Researcher: What is the target, and where does the binder sit?

Modeller: The target is a bacterial CENP-V/GFA domain-containing protein, possibly just one domain of it. The binder, a 122-residue nanobody, covers a site made of strands, loops and a short helical stretch. All structures here are computer models, and the effects on binding are predicted from them rather than measured.

Researcher: The target sequence is: MRTGKIIDIHCRCGYKLFRYFKAGKGRLLKCLISRLTDDFVGLTGAETFSRPMCPQCGKELGIIMMIHGEPALKLNQGTIESIRL

The starting nanobody is: EVQLVESGGGLVQPGGSLTLSCAASGFTGRVLMMAWYRQAPGKKRELVAGITSEGDETYMDSVKGRFTISRDNAKNSVYLQMNSLRAEDTAVYYCARKEYSGGRPPRVLVSWGQGTLVTVSS

In silico complex, binder last:
């Protein structure tokens, strides 16, 4: 059975940004927008090359880009922390 | 315009089973993920199960081992087999479909069904 985990992604300022279905192993560098299970920022529908910001502190979360044929947020590791559930 | 039609909800006794279905039509994009969410009265909507276009599955902890998500690409449908139902599973169940639209600008679009009520009660 191919089973991934749901993880919480937080800004380093503490704001809960979204929950993410992480199917693979390893460090999270990019988040496919389709796999956001809960979206507290408004990343669903974001335009390619936009640079979404944290609603609480205003820091840049990353850049939306096409990765393997679908939109993804390439994470700004200086702004983002993840917490497993 | 994407239309999602859920079916299979109903009244069932504890320990019973139901199969929910969600048939999609009117889509023009490539499917990326489909999921089932539920919302009980007075509670936040929560993810129940999801399946990616590559077949990877996820489940909330309380349903693992009891619920199974599956898809039939030929029928553009996703299913939720619910076994060993409990009173706390009572909720309106919603199908969600995420697709890459291919529009201008291209983006991920999310469509929701109308919901189907599942009541688990003796």
């Amino acid at each position: 059975m191919r089973t991934g985990k749901i993880i919480d992604i937080h800004c380093r300022c503490g704001y809960k940004l979204f929950r993410y279905f992480k199917a693979g192993k390893g460090r999270l560098l990019k988040c496919l927008i389709s796999r956001l299970t809960d979206d507290f920022v408004g990343l669903t529908g974001a335009e390619t090359f936009s640079r979404p910001m944290c609603p609480q502190c205003g820091k840049e979360l990353g850049i939306i880009m096409m990765i393997h044929g679908e939109p993804a947020l390439k994470l700004n590791q200086g702004t983002i922390e993840s917490i497993r559930l | 315009e994407v239309q999602l039609v859920e079916s299979g909800g109903g009244l069932v006794q504890p320990g019973g089973s139901l199969t929910l279905s969600c048939a999609a039509s009117g889509f023009t994009g490539r499917v990326l993920m489909m999921a089932w969410y539920r919302q009980a009265p007075g509670k936040k909507r929560e993810l129940v199960a999801g399946i990616t276009s590559e077949g990877d599955e996820t489940y909330m902890d309380s349903v693992k081992g009891r619920f199974t998500i599956s898809r039939d690409n030929a029928k553009n449908s996703v299913y939720l087999q619910m076994n060993s139902l409990r009173a706390e599973d009572t909720a309106v169940y919603y199908c969600a479909r995420k697709e890459y639209s291919g529009g201008r600008p291209p983006r991920v679009l999310v469509s929701w069904g109308q919901g189907t009520l599942v009541t688990v009660s003796s």

Numbering runs sequentially along each chain, without an antibody scheme. What holds the two together?

Modeller: The binder's CDR2 loop lies along the target's N-terminal segment and against its Phe21, which CDR1 also touches. CDR3 reaches target residues including Ile33, Ser34, Glu47 and Pro71. The binder's framework adds Tyr37 and Leu47, both contacting target Thr37.

Researcher: How does changing binder Tyr100 to Ala affect the thermodynamic favourability of binding?

Modeller: It is predicted to go up, and the substitution is kept. In CDR3, tyrosine rests against target Met66 and Pro71, whereas alanine makes no lasting contact. Nearby, binder Pro105 shifts from target Glu47 to Thr48, and binder Val108 gains target Ser34. Removing the ring may let the loop settle more comfortably.

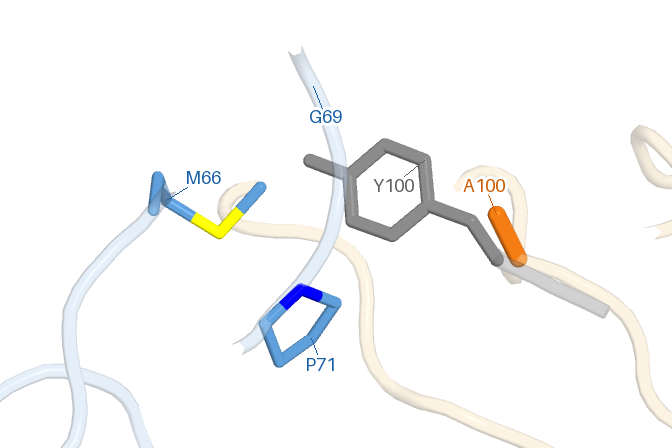
Binder Tyr100 to Ala, with the old side chain in gray, the new one in orange, and target Met66, Gly69 and Pro71 in blue. Each close-up shows one of several predicted models, with close polar atoms joined by dashes; the discussion ignores those that don't recur across predictions.

Researcher: How does Val108 to Tyr, also in CDR3, alter the way the binder recognises the target?

Modeller: Predicted recognition becomes far worse than in the best design so far, so valine stays. It nestles against target Ile33, Ser34 and Pro71. With tyrosine, the binder cannot be placed reliably, leaving no new contacts to interpret. The ring is plausibly too large for this spot.

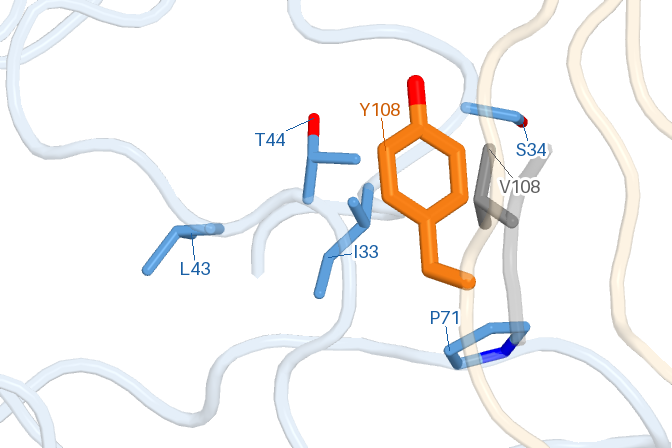
Binder Val108 to Tyr, with target Ile33, Ser34, Leu43, Thr44 and Pro71.

Researcher: Is the Val108 to Asn version a better binder than the best design so far?

Modeller: No, it is predicted to be a far poorer binder, and its bound arrangement is uncertain. Asparagine is close to valine in size, so bulk is unlikely to be the only consideration. Its polar amide probably suits the nonpolar side chains of target Ile33 and Pro71 badly.

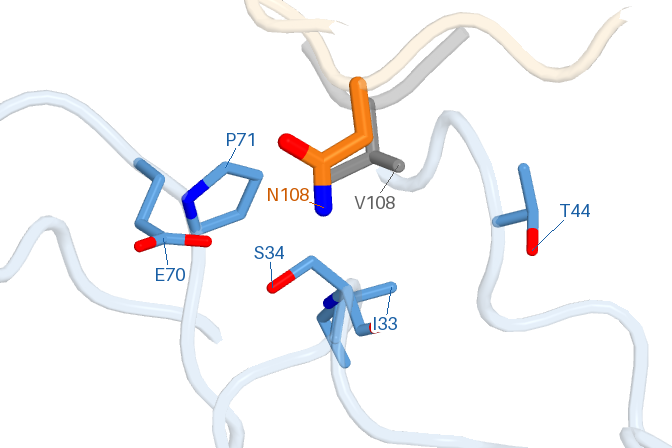
Binder Val108 to Asn, with target Ile33, Ser34, Thr44, Glu70 and Pro71.

Researcher: What does Met33 to Leu, in the binder's CDR1, do to the favourability of binding?

Modeller: It is essentially unaffected in the prediction, and methionine stays. Methionine touches target Phe21 and Arg35, while the shorter, branched leucine reaches only Arg35. Other binder residues also cover Phe21, which may make the loss tolerable.

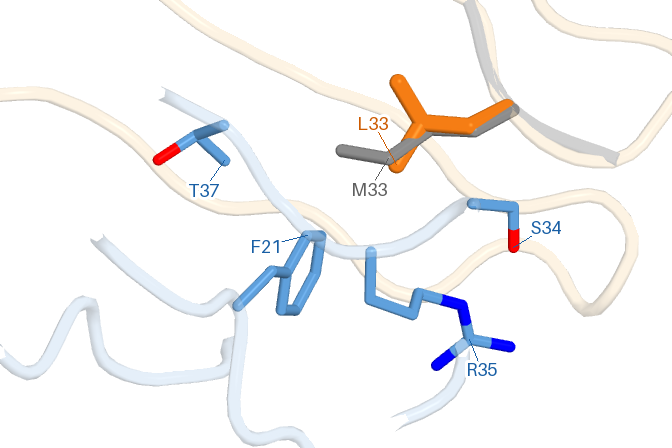
Binder Met33 to Leu, with target Phe21, Ser34, Arg35 and Thr37.

Researcher: How does binder Ala100 to Leu alter recognition?

Modeller: Modelled recognition improves, making this the best design so far. Where alanine has no stable partner, leucine lies against target Glu70, although binder Arg30 loses its hydrogen bond to the backbone of target Gly69. Leucine may supply useful packing without the demands of a rigid aromatic ring.

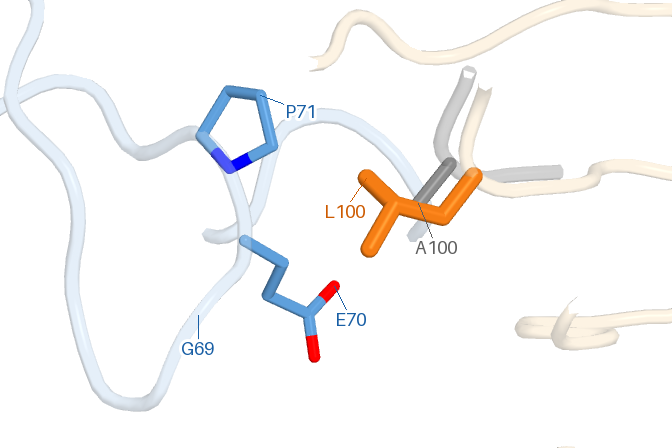
Binder Ala100 to Leu, with target Gly69, Glu70 and Pro71.

Researcher: Does Lys98 to Arg, in CDR3, make a better binder than that design?

Modeller: No, the two are predicted to be on par, so lysine remains. Both residues touch target Ser34 and form hydrogen bonds to the backbone of target Ser34 and Leu36. Either positively charged group can donate to backbone carbonyls, which probably explains the tie.

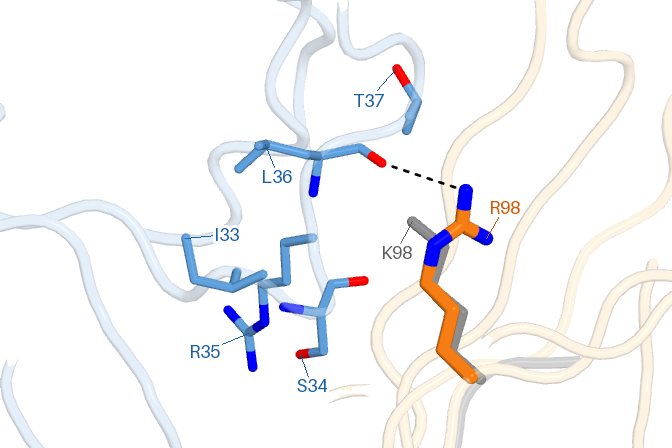
Binder Lys98 to Arg, with target Ile33, Ser34, Arg35, Leu36 and Thr37.

Researcher: How is the favourability of binding affected by Asp56 to Gly in the binder's CDR2?

Modeller: The computed favourability is about the same, and aspartate stays. It forms a salt bridge with target Arg2, hydrogen bonds to that residue's backbone, and touches target Phe21 and Ala23. Glycine only grazes Arg2 and Phe21. The contacts do not explain why losing so much costs so little.

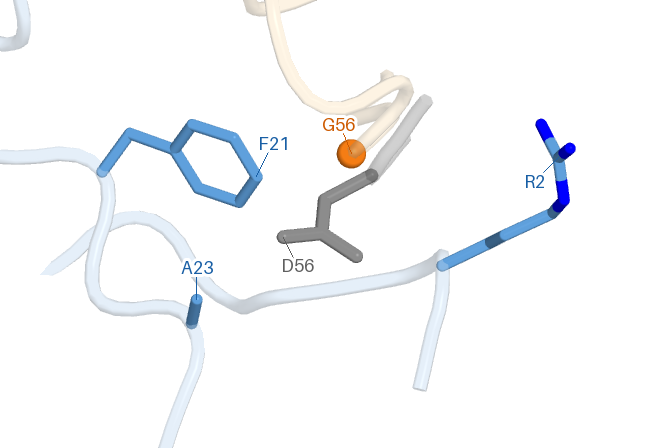
Binder Asp56 to Gly, with target Arg2, Phe21 and Ala23.

Researcher: What happens to recognition with binder Thr58 to Gln, in the same loop?

Modeller: It is predicted to worsen, so the substitution is dropped. Threonine sits against target Ile6 and Phe21 and hydrogen bonds to the backbone of target Gly4. Glutamine retains only Phe21, and binder Asp56 also loses its bond to the backbone of target Arg2. A longer polar side chain seems a poor match for this hydrophobic patch.

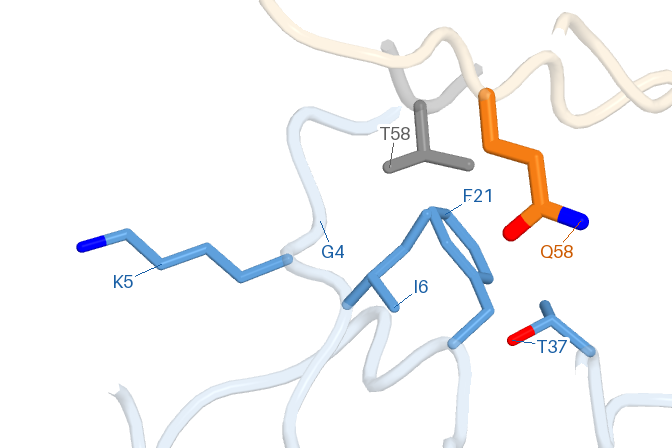
Binder Thr58 to Gln, with target Gly4, Lys5, Ile6, Phe21 and Thr37.

Researcher: Is the binder with Gly55 to Ile better than the best design so far?

Modeller: No, their expected binding is comparable, and glycine stays. This CDR2 glycine just brushes target Met1 and Arg2, while isoleucine makes firmer contact with Met1. Chain ends are often mobile, so packing there may be worth little.

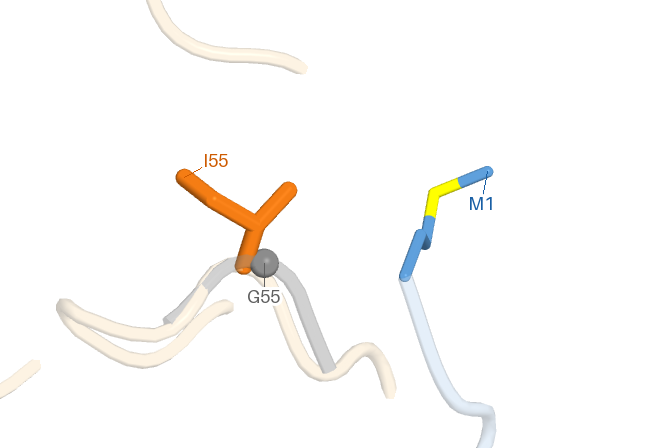
Binder Gly55 to Ile, with target Met1.

Researcher: How does binder Val108 to Trp affect the thermodynamics of binding?

Modeller: Predicted favourability goes down sharply, and valine is retained. Its fit against target Ile33, Ser34 and Pro71 gives way to a complex with no dependable arrangement. Tryptophan is hydrophobic but very large. Together with tyrosine and asparagine, it suggests that this position needs to be both compact and nonpolar.

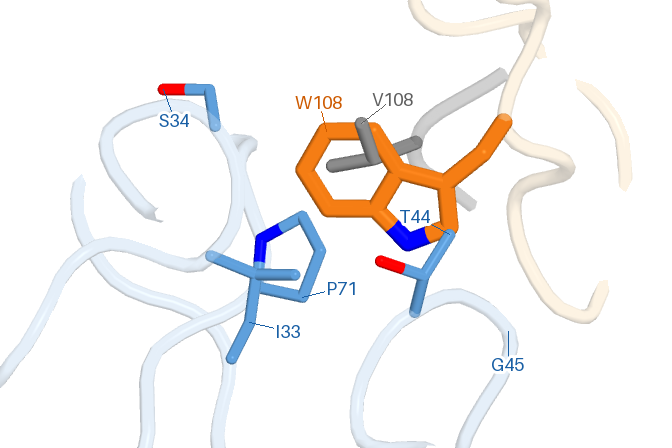
Binder Val108 to Trp, with target Ile33, Ser34, Thr44, Gly45 and Pro71.

Researcher: Does Glu57 to Ala, in CDR2, alter how the binder recognises the target?

Modeller: Predicted recognition is about unchanged, so glutamate stays. Alanine gives up contact with target Met1 but keeps the backbone-to-backbone hydrogen bonds with target Arg2 and Gly4, while binder Met33 gains contact with target Arg35. The main chain appears to do most of the direct binding here.

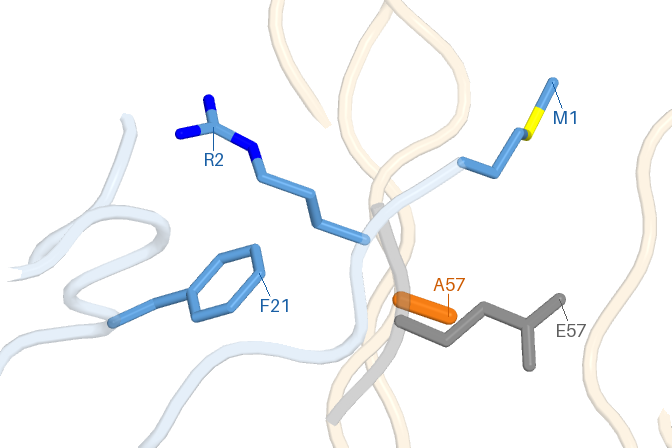
Binder Glu57 to Ala, with target Met1, Arg2 and Phe21.

Researcher: Is the version with Leu32 to Thr in CDR1 a better binder?

Modeller: No, it is predicted to be poorer than the best design so far. Both side chains touch target Ser34, so the contacts alone do not account for the difference. The smaller, more polar threonine may cover that surface less well.

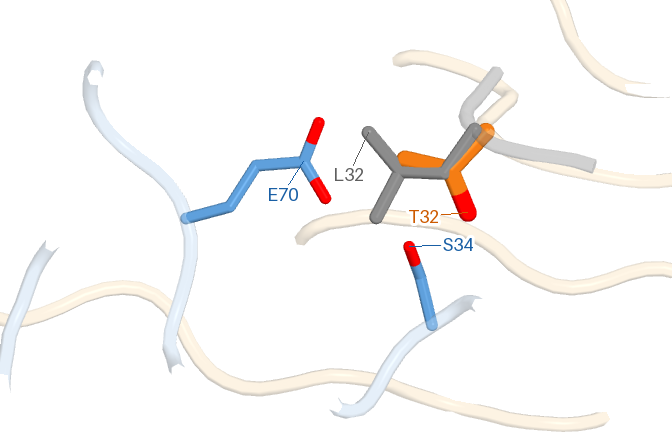
Binder Leu32 to Thr, with target Ser34 and Glu70.

Researcher: How does the favourability of binding respond to binder Thr58 to Phe?

Modeller: It is computed to stay about level, and threonine remains. Phenylalanine loses the hydrogen bond to target Gly4, but keeps target Ile6 and Phe21 and adds Thr37. Elsewhere, binder Met33 loses target Phe21, binder Asp56 loses target Ala23, and binder Glu57 loses its backbone bond to target Arg2. Hydrophobic packing may offset these losses, in a way that glutamine, which lets go of Ile6, cannot.

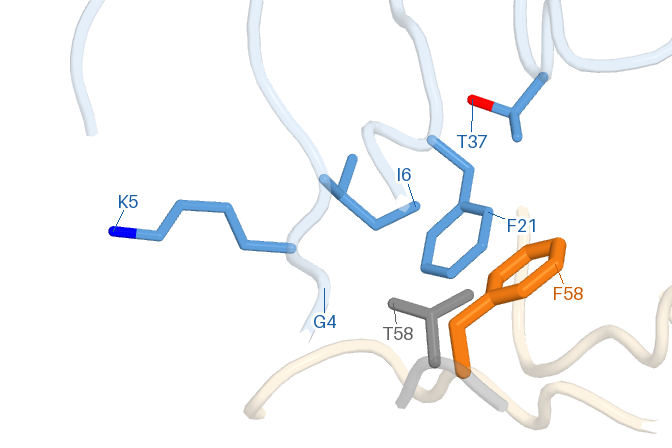
Binder Thr58 to Phe, with target Gly4, Lys5, Ile6, Phe21 and Thr37.

Researcher: How does binder Glu57 to Val alter recognition?

Modeller: Recognition is predicted to improve, and valine is carried forward. Like alanine, it loses target Met1 and keeps the backbone bonds to target Arg2 and Gly4, so neither these contacts nor removal of the charge explains the gain. Valine's beta-branched side chain favours an extended backbone, which might steady this strand-like pairing.

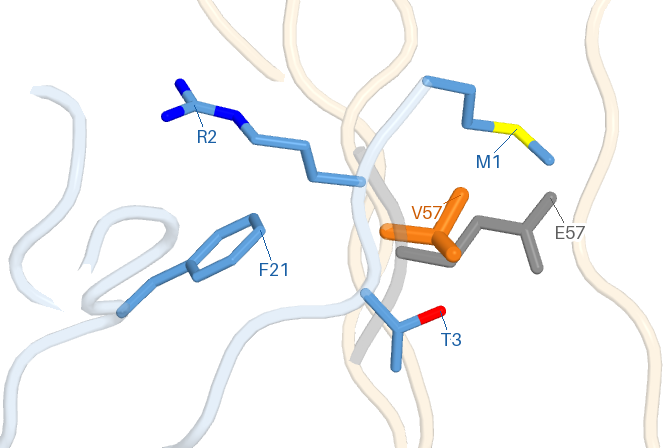
Binder Glu57 to Val, with target Met1, Arg2, Thr3 and Phe21.

Researcher: Does Pro105 to Thr, in CDR3, give a better binder than the best design so far?

Modeller: No, they are modelled as roughly equal, and proline stays. Proline leans on target Thr48, whereas threonine finds no consistent partner, and binder Leu100 loses touch with target Glu70. Neither contact appears decisive.

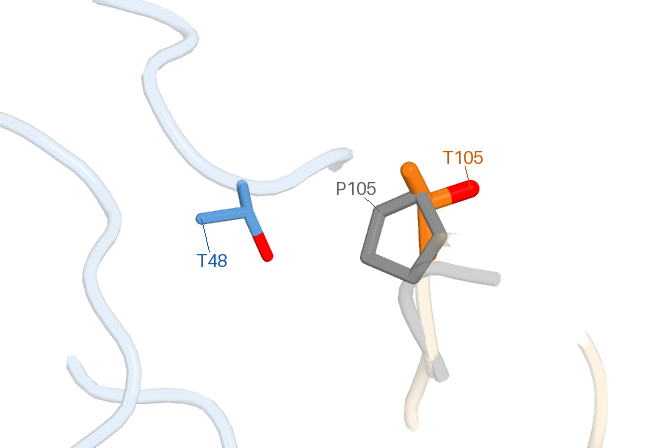
Binder Pro105 to Thr, with target Thr48.

Researcher: How is the favourability of binding affected by binder Leu100 to Phe?

Modeller: It is predicted to go down, so leucine stays. In the best design so far, leucine touches target Glu70 and Pro71. Phenylalanine keeps both and adds target Met66, while binder Arg30 regains its bond to target Gly69 and binder Pro105 moves from target Thr48 back to Glu47. This resembles the arrangement with tyrosine, suggesting that an aromatic ring holds the loop less favourably despite the added contacts.

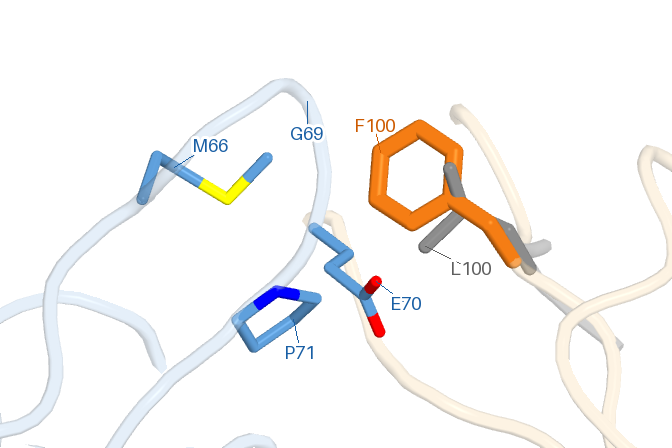
Binder Leu100 to Phe, with target Met66, Gly69, Glu70 and Pro71.

Researcher: Which design is best overall?

Modeller: The one that differs from the start by Glu57 to Val and Tyr100 to Leu. It is predicted to bind far better than the starting nanobody, with moderate confidence in the modelled interface.

Its sequence is: EVQLVESGGGLVQPGGSLTLSCAASGFTGRVLMMAWYRQAPGKKRELVAGITSEGDVTYMDSVKGRFTISRDNAKNSVYLQMNSLRAEDTAVYYCARKELSGGRPPRVLVSWGQGTLVTVSS

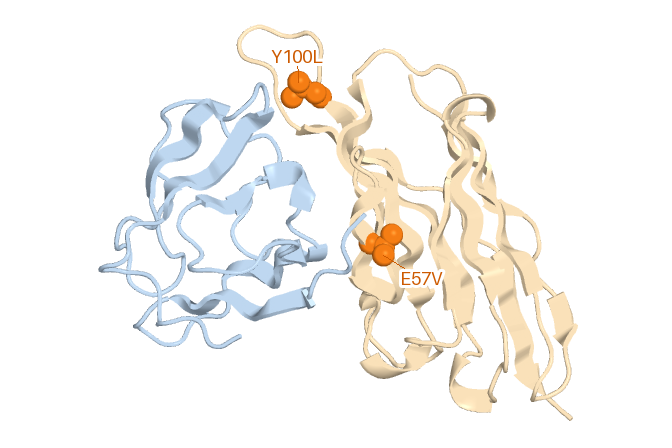
The whole final complex, with the target in pale blue, the binder in pale orange, and the side chains of binder Val57 and Leu100 as orange spheres.

Researcher: What does this target want from a binder?

Modeller: In CDR3, the predictions favour a compact, nonpolar valine at position 108, against target Ile33, Ser34 and Pro71. They prefer aliphatic leucine at 100, beside target Glu70 and Pro71, and accept lysine or arginine at 98 to bond with the target's backbone.

In CDR2, they favour valine at 57, where the main chain pairs with target Arg2 and Gly4, and a residue at 58 that covers both target Ile6 and Phe21, as threonine and phenylalanine do. In CDR1, they prefer leucine at 32. Binder positions 33, 55, 56 and 105 each tolerate the one alternative tried, while the contacts of binder Tyr37, Leu47 and Arg107 persist but are untested.

The predictions argue against aromatic rings at binder position 100, glutamine at 58, threonine at 32 and, most strongly, bulky or polar side chains at 108.